# Stepwise mutation of a minibinder against anaphase-promoting complex subunit 10

The target was anaphase-promoting complex subunit 10 from Demospongiae, possibly a single domain of it.

Target sequence: MQQAEDSGAAPPLEIGSQAVWSLSSSKPGFGIAQLRDDSINTYWQSDGLQPHYVNIQFLMKTETISLYLDYKQDESYTPSKVAVRAGSTFNDLTQIAVVEFTEPEGWIDINVLDKHERPVKAFHFQVVILTNHQNGRDAHIRQVKVFEPKSPDKHEHPATLLPFTSTDYAQILR

Starting minibinder: MTEEQYIKKIDKVLDKYVKKLKEYIEADEDDDYSEEQIEAILKDFREMARSQYLQRLREDGLL

This is the structural model for those sequences.
């Protein structure tokens, strides 16, 4: 299957650094930092009860969530079916996409579109691992990226709403 | 420092961001949120941000 879309504009911005992230569980050393470090050689590994999920709290619209999966390396840890849920909080999430993978190797784009094919605006997105290859119990995802819509709204919230500055961390350590 | 002590410091940092987020949501002309929905969103934000800070502290060997 080929992809031939050329928007004629700059590629969409990856905006996951503007989000707050949490995981259902993680093995020490295999958590959010690995999921977001721009390395396909590191990964998040779950270590708790199923279902395994990634929570992403956004203040902006997103059109695409991309996962890096590598069946050759991860075997039974590789997701085979994933749902994307969206809502305002954990308590009002609805499923907006379900995608299946067969022995994936590389970046996989999941369209985050409502039933009218428009980018979804929500405060909370969740990537849920529904099944793994070989009926595996724990999961790996090597990277997750979140992209703004092709035609971004320039009046989205400023980065100053994020609580993760070096100054903030220094205050916590004091 | 204990996890409980870190949580208190984290929550103090988050107080100003929760206030900013509330103001941002209230200014949003595209959607009307009830006071209950706003409070739930702010609680969700605080819990997720706290969790992210705690994970960072664990990765830094401080917990």
């Amino acid at each position: 299957m080929q992809q031939a879309e050329d928007s004629g504009a700059a590629p969409p911005l990856e905006i996951g650094s503007q989000a707050v992230w949490s995981l259902s569980s993680s093995k020490p050393g295999f958590g959010i930092a690995q999921l977001r470090d721009d390395s396909i050689n590191t990964y998040w590994q779950s270590d708790g009860l199923q279902p395994h999920y990634v929570n992403i709290q956004f203040l902006m619209k997103t059109e695409t969530i991309s996962l890096y999966l590598d069946y050759k390396q991860d075997e039974s840890y590789t997701p085979s079916k994933v749902a994307v849920r969206a809502g305002s909080t954990f308590n009002d999430l609805t499923q907006i996409a379900v995608v299946e993978f067969t022995e994936p190797e590389g970046w996989i784009d999941i369209n985050v579109l409502d039933k009218h094919e428009r980018p979804v605006k929500a405060f909370h997105f969740q990537v849920v691992i529904l099944t793994n290859h070989q009926n595996g119990r724990d999961a790996h995802i090597r990277q997750v990226k979140v992209f703004e819509p092709k035609s971004p709204d320039k009046h989205e919230h400023p980065a100053t709403l994020l609580p993760f500055t070096s100054t903030d961390y220094a205050q916590i350590l004091r | 420092m204990t996890e409980e002590q870190y949580i208190k410091k984290i929550d103090k940092v988050l107080d100003k961001y929760v206030k900013k987020l509330k103001e941002y949501i209230e200014a949003d002309e595209d959607d009307d949120y009830s006071e209950e929905q706003i409070e739930a969103i702010l609680k969700d934000f605080r819990e997720m941000a706290r969790s992210q800070y705690l994970q960072r502290l664990r990765e830094d060997g401080l917990l």

All structures and binding effects described here were predicted by computation, and none is an experimental observation.

## Step 1: V13I

The mutation V13I, in the binder's first helix, left the modelled interface essentially unchanged. Valine had rested against the target's D168, Q171 and I172, and isoleucine kept D168 and I172 while losing Q171. The extra carbon apparently fitted without adding anything useful, and the starting sequence remained the best design so far.

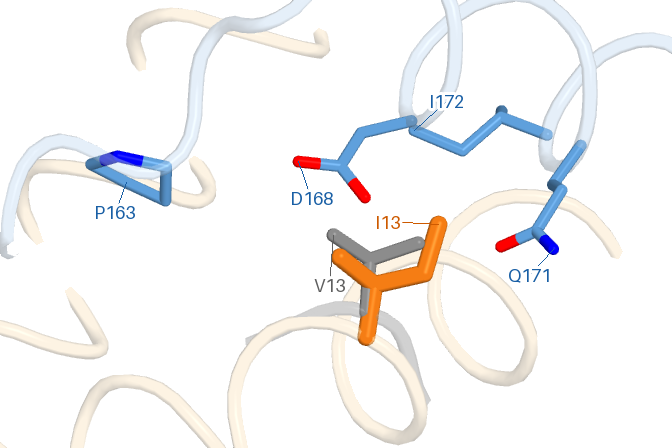
V13I beside target P163, D168, Q171 and I172, with the old side chain in gray, the new one in orange and target residues in blue. In every panel, a dashed line is a polar contact in that particular model; the text goes by what most predictions agree on, which may be fewer bonds.

## Step 2: Q55H and L62Y

Together, Q55H in the second helix and L62Y in the terminal loop gave a better predicted binder. Glutamine had touched the target's I32, whereas histidine lay against both G31 and I32 and hydrogen-bonded to the I32 backbone. Leucine had only grazed target Y169 and L173, but tyrosine settled onto L173, as did the binder's Y6. Either new ring could have supplied the gain, and both were carried forward.

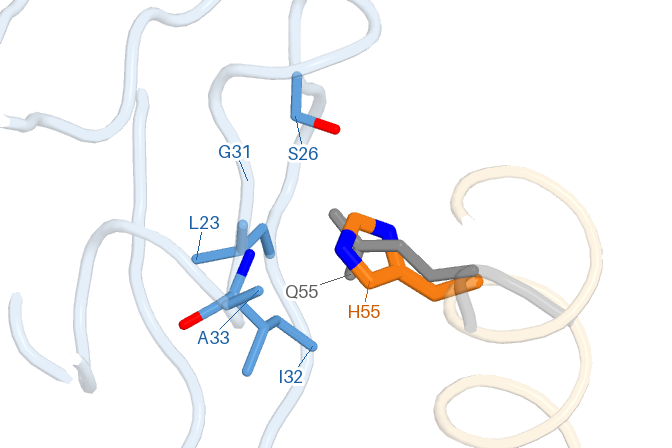
Q55H with target L23, S26, G31, I32 and A33.

## Step 3: I10K and A49V

With I10K in the first helix and A49V in the second, the modelled interface deteriorated sharply, and no reliable bound arrangement emerged. Isoleucine had made a hydrophobic contact with the target's I172, while alanine had sat just within reach of V20, P163 and F164. A charge beside I172 or a branched side chain at position 49 might have been responsible. Both mutations were discarded.

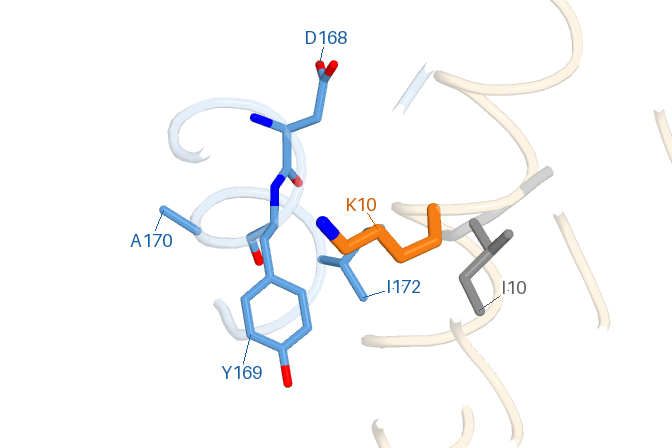
I10K, laid onto the earlier design's pose, near target D168, Y169, A170 and I172.

## Step 4: Q52R and L57M

The second-helix pair Q52R and L57M made a poorer predicted binder and was not kept. Arginine preserved glutamine's contacts with target V20 and F164 but lost its hydrogen bond to the W21 backbone. Methionine stayed on target Y169 and also reached I172, which the binder's Y6 no longer touched. The missing hydrogen bond was a plausible cost, although the two effects could not be separated.

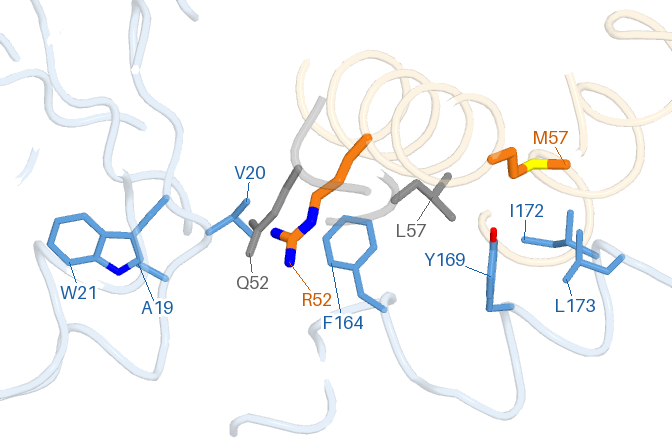
Q52R and L57M among target A19, V20, W21, F164, Y169, I172 and L173.

## Step 5: D44H and Y53W

Introducing D44H and Y53W into the second helix produced a much poorer predicted binder, whose position on the target was uncertain. Aspartate had hydrogen-bonded to target Q57, H124 and the F90 backbone. Tyrosine had nestled among target P163, F164, Y169 and I172 while bonding to the P163 backbone. Removing the carboxylate or exchanging the phenol for a bulkier indole could each have upset a close fit, and both original residues stayed.

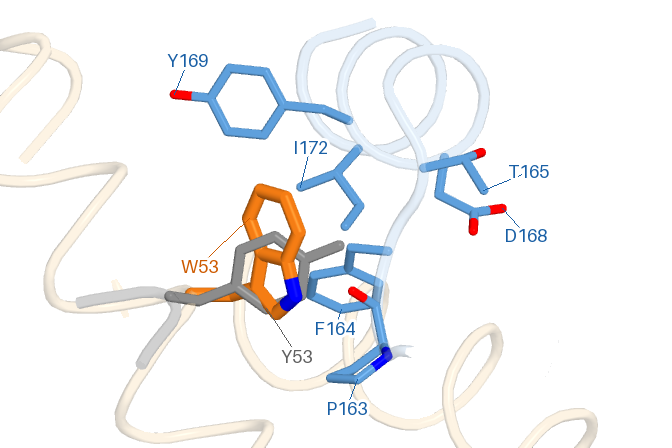
Y53W with target P163, F164, T165, D168, Y169 and I172.

## Step 6: L57Y

The modelled interface deteriorated when L57Y was made alone. Leucine had leaned on the target's Y169; tyrosine spread across Y169, I172 and L173 and hydrogen-bonded to the Y169 backbone. However, the binder's Y53 lost its own contact with Y169. As with methionine earlier, a longer reach may have come at a neighbor's expense, so leucine was retained.

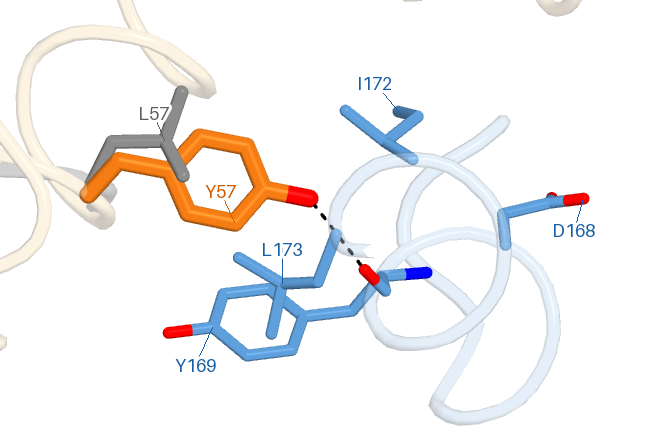
L57Y near target D168, Y169, I172 and L173, with the old binder laid onto the new pose.

## Step 7: A49D

A49D, in the second helix, made neither a better nor a poorer predicted binder. Aspartate pressed against target V20 and P163, which alanine had only brushed, but the binder's K16 and Y17 lost their interactions with target D168. Gains and losses may have cancelled. Position 49 evidently tolerated something larger than alanine, though the mutation was not adopted.

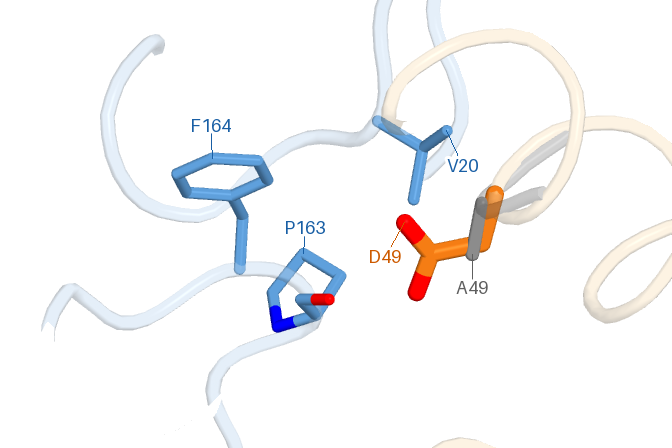
A49D beside target V20, P163 and F164.

## Step 8: F45Y

With F45Y, in the middle of the second helix, the modelled interface improved. Phenylalanine had contacted target V20, F123 and P163. Tyrosine kept P163, traded the others for Q57, and formed a hydrogen bond to the L161 backbone. The added hydroxyl probably helped by giving the ring a polar attachment without sacrificing its nonpolar face. This became the best design so far.

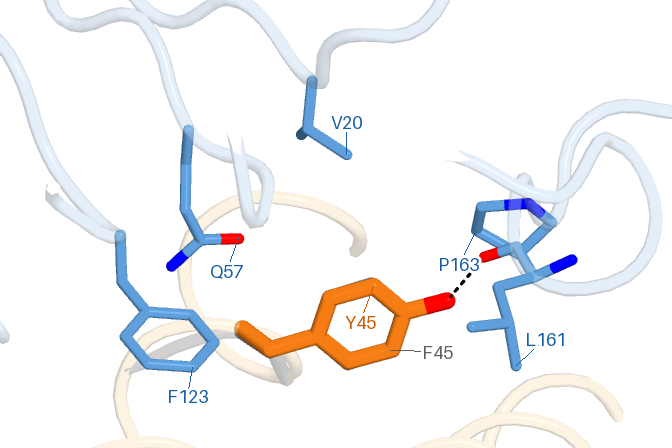
F45Y among target V20, Q57, F123, L161 and P163.

## Step 9: S51N and Y62I

Combining S51N in the second helix with Y62I in the terminal loop yielded a far poorer predicted binder. Serine had lightly touched the target's S22, and asparagine found no stable partner. Isoleucine still reached target L173, as tyrosine had. Nearby, binder M48 lost target H124 and binder Q52 lost its packing on W21, suggesting a disturbance around position 51 without clearing Y62I. Neither was kept.

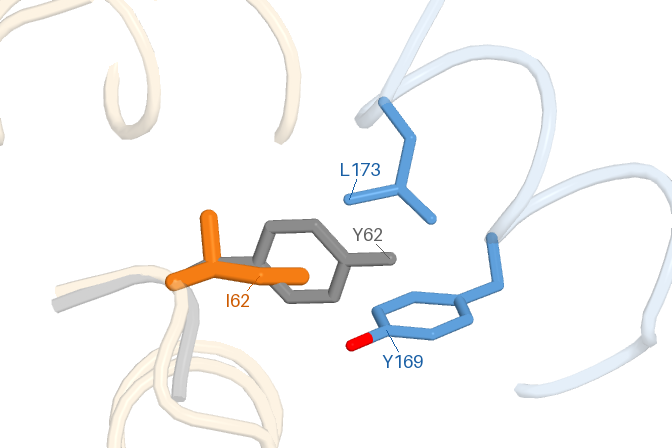
Y62I with target Y169 and L173.

## Step 10: K16L and Y62P

The modelled interface deteriorated greatly with K16L in the first helix and Y62P in the terminal loop, and the binder could not be placed with confidence. Lysine had formed a salt bridge with target D168, which leucine could not supply. Proline removed the aromatic ring that had covered target L173 and also restricted the backbone. Either might have mattered, and the pair was rejected.

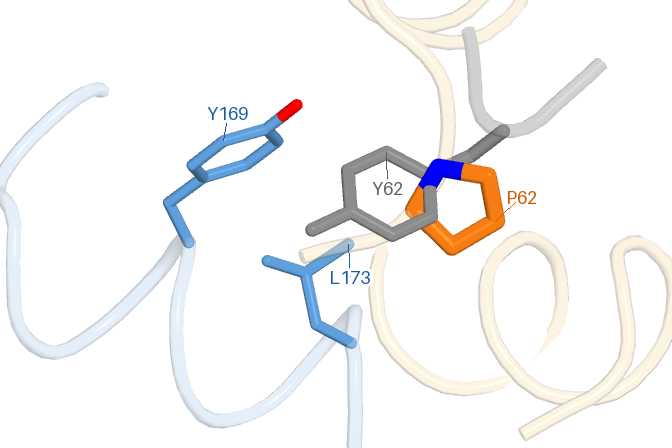
Y62P, laid onto the earlier design's pose, near target Y169 and L173.

## Step 11: K9Q and I41W

K9Q in the first helix and I41W in the second gave a much poorer predicted binder and were dropped. Glutamine kept lysine's contact with target I172 but not its hydrogen bond to the R174 backbone. Tryptophan stayed on target F123 and exchanged S88 for L59. Meanwhile, binder Y24 lost L59 and binder D44 lost its bonds to target Q57. The large indole may have displaced these neighbors, although its effect was not isolated.

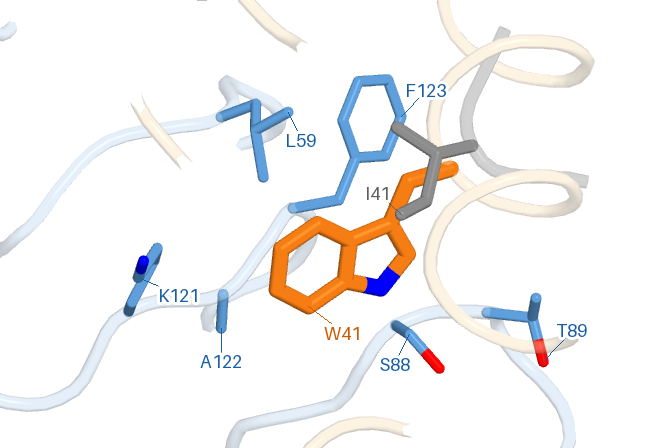
I41W with target L59, S88, T89, K121, A122 and F123.

## Step 12: H55K

On its own, H55K caused the modelled interface to deteriorate severely. Histidine had rested on target G31 and I32 and bonded to the I32 backbone, whereas lysine made no lasting contact. Distant interactions went too, including the salt bridge from binder D31 to target K121. This loop of the target appeared to suit a compact, hydrogen-bonding ring better than a long, charged chain, and histidine stayed.

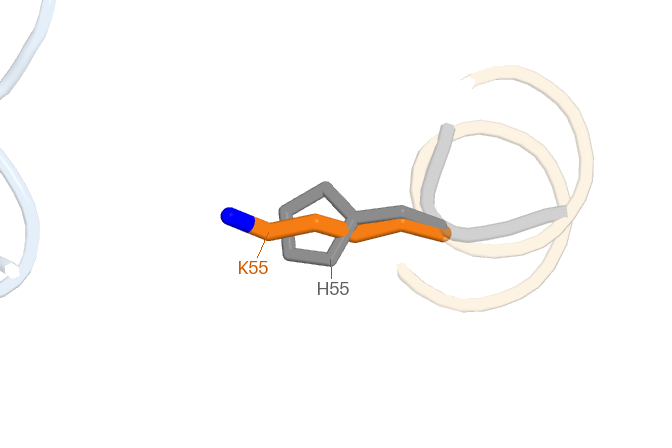
H55K, with the old binder laid onto the new pose and no target residue close enough to be drawn.

## Step 13: S51G

S51G made a far poorer predicted binder and was set aside. Serine's marginal contact with target S22 disappeared, which alone hardly explained so large an effect. On the binder, M48, Q52 and H55 also lost packing against target S22, W21 and G31, respectively. Glycine favors helices poorly and may have loosened the turns that presented these side chains.

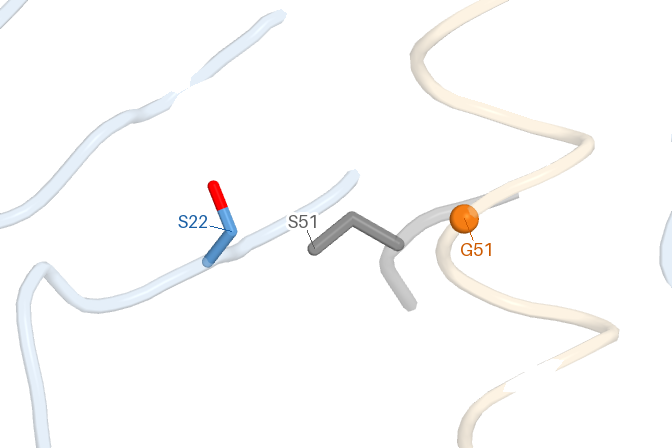
S51G beside target S22.

## Step 14: Y17I

After Y17I in the first helix, the modelled interface deteriorated markedly. Tyrosine had stretched along target T160, L161, L162 and P163 and had both packed against and hydrogen-bonded to D168. Isoleucine merely skimmed L161 and D168, and binder L14 and Y45 lost P163 as well. The shorter side chain apparently could not replace the ring's breadth or its hydroxyl, so tyrosine remained.

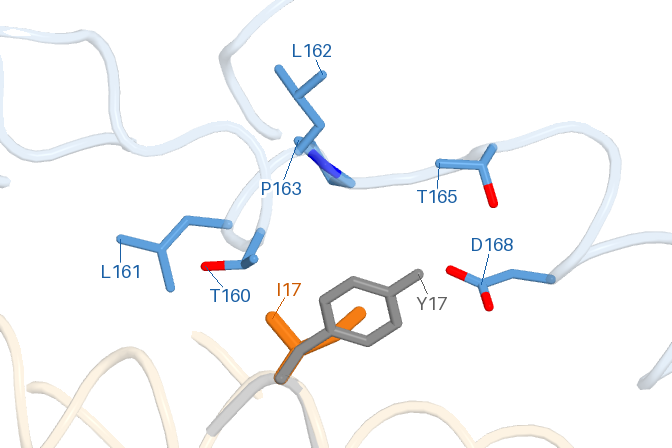
Y17I with target T160, L161, L162, P163, T165 and D168.

## Step 15: V13F and L14Y

The adjacent first-helix mutations V13F and L14Y produced a much poorer predicted binder with no dependable bound pose. Valine had fitted against target D168 and I172, and leucine against P163. Isoleucine had been tolerated at position 13, but aromatic rings may have demanded too much room at one or both sites. The pair was abandoned.

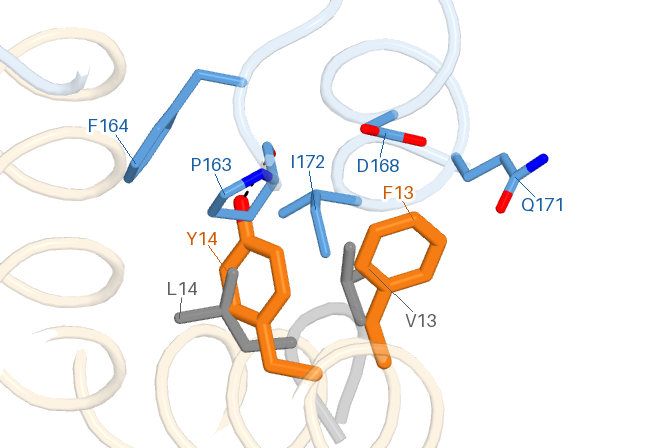
V13F and L14Y near target P163, F164, D168, Q171 and I172.

## Step 16: Q37K and R56M

With Q37K and R56M, toward opposite ends of the second helix, the modelled interface improved. Glutamine had lacked a consistent partner, but lysine touched target S88 and formed a salt bridge with D92. Methionine kept arginine's contact with target Y169 and added F164, placing a flexible nonpolar chain against aromatic rings. Both were chemically sensible matches, and their shares of the gain were unknown. They entered the best design so far together.

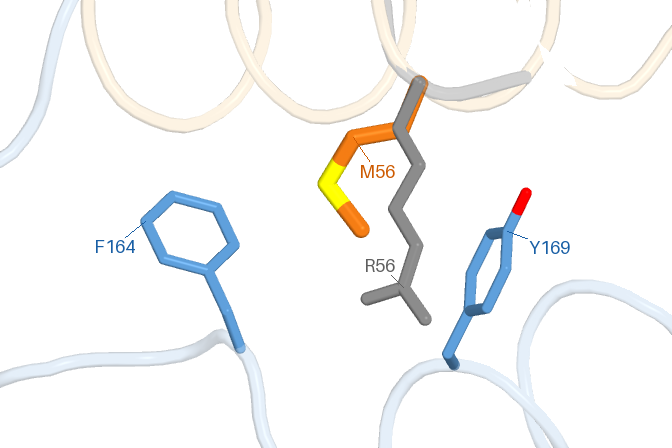
R56M with target F164 and Y169.

## Step 17: Y24N and A49V

Y24N in the first helix, paired with A49V, made a far poorer predicted binder and was not carried forward. Tyrosine had covered target L59, P158 and L161, while asparagine held no persistent contact. Valine packed against target P163 and F164 more closely than alanine had. Uncovering a hydrophobic patch seemed a likely cost, but A49V had now appeared in two unfavorable pairs and could also have contributed.

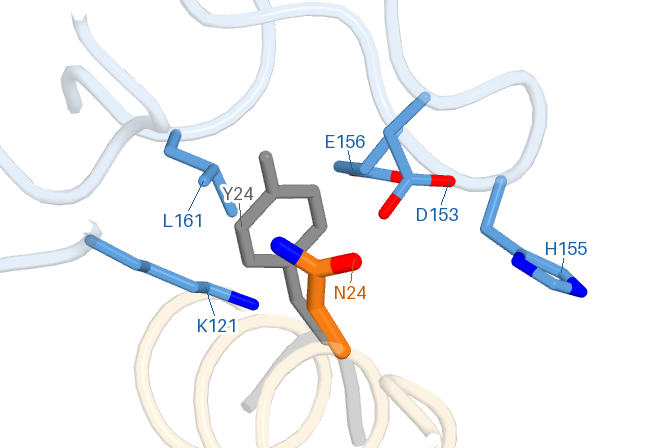
Y24N near target K121, D153, H155, E156 and L161, with the old binder laid onto the new pose.

## Step 18: M48H

The modelled interface deteriorated steeply with M48H in the second helix. Methionine had lain across the target's strands, touching V20, W21, S22, N55, Q57 and H124. Histidine reached only Q57, with which it formed a hydrogen bond, and binder S51 lost a hydrogen bond to target S22. A pliable side chain apparently followed this surface better than a rigid polar ring, and methionine was kept.

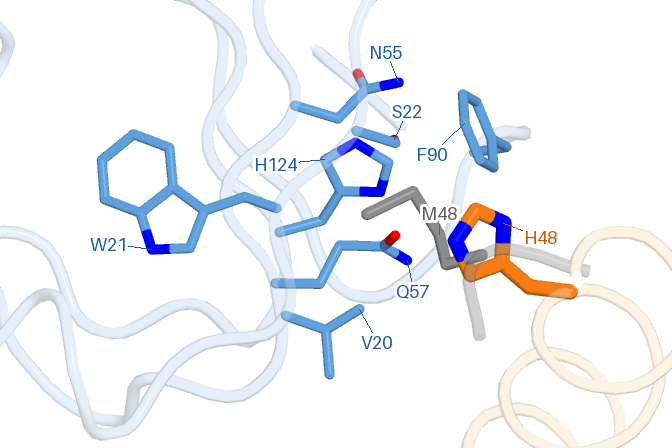
M48H among target V20, W21, S22, N55, Q57, F90 and H124.

## Step 19: S51Y

S51Y resulted in a poorer predicted binder and was not adopted. Serine had by now been hydrogen-bonded to target S22, and tyrosine replaced that bond with packing on S22, L23 and I32. As with asparagine, binder M48 lost target H124 and binder Q52 lost its packing on W21. Since glycine had also weakened neighboring contacts, serine seemed to suit the local fit better than either smaller or larger residues.

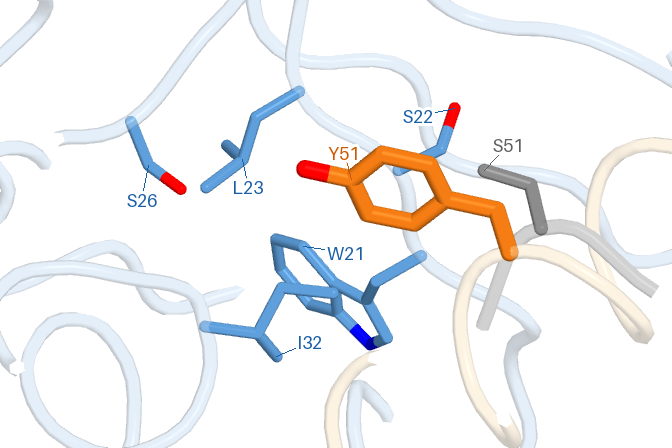
S51Y with target W21, S22, L23, S26 and I32.

## The final design

The best design overall came from step 16 and carried Q37K, F45Y, Q55H, R56M and L62Y. It was a far better predicted binder than the starting sequence, and its interface was modelled with confidence.

Final sequence: MTEEQYIKKIDKVLDKYVKKLKEYIEADEDDDYSEEKIEAILKDYREMARSQYLHMLREDGYL

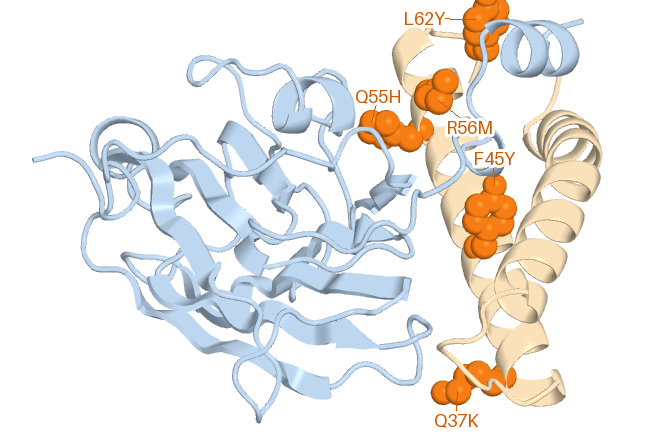
The final complex, with the target in pale blue, the binder in pale orange and side chains that differ from the start as orange spheres.

## What the target wanted from a binder

Around the target's L161–I172 stretch, the predictions favored tyrosines that combined packing with a hydrogen bond. Binder Y17 bonded to target D168, and Y45 to the L161 backbone. Binder Y53 did likewise at P163, though it was only varied in a pair. Moderate aliphatic side chains at binder positions 10, 13, 14 and 57 filled the surrounding space, with M56 against target F164 and Y169.

On the target's strands and adjoining loop, the predictions favored flexible methionine at binder position 48, serine at 51 and histidine at 55. Evidence from paired mutations was also consistent with keeping D44 and Q52 for hydrogen bonds, Y24 and Y62 for hydrophobic cover, and K16 and K37 opposite target D168 and D92.

The predictions disfavored shortening Y17, stiffening M48, and placing glycine at 51 or lysine at 55. Added bulk at 51 or 57 was also unfavorable, as were pairs containing larger rings at 13, 14, 41 or 53. New contacts were no guarantee of better predicted binding when neighboring residues lost their own.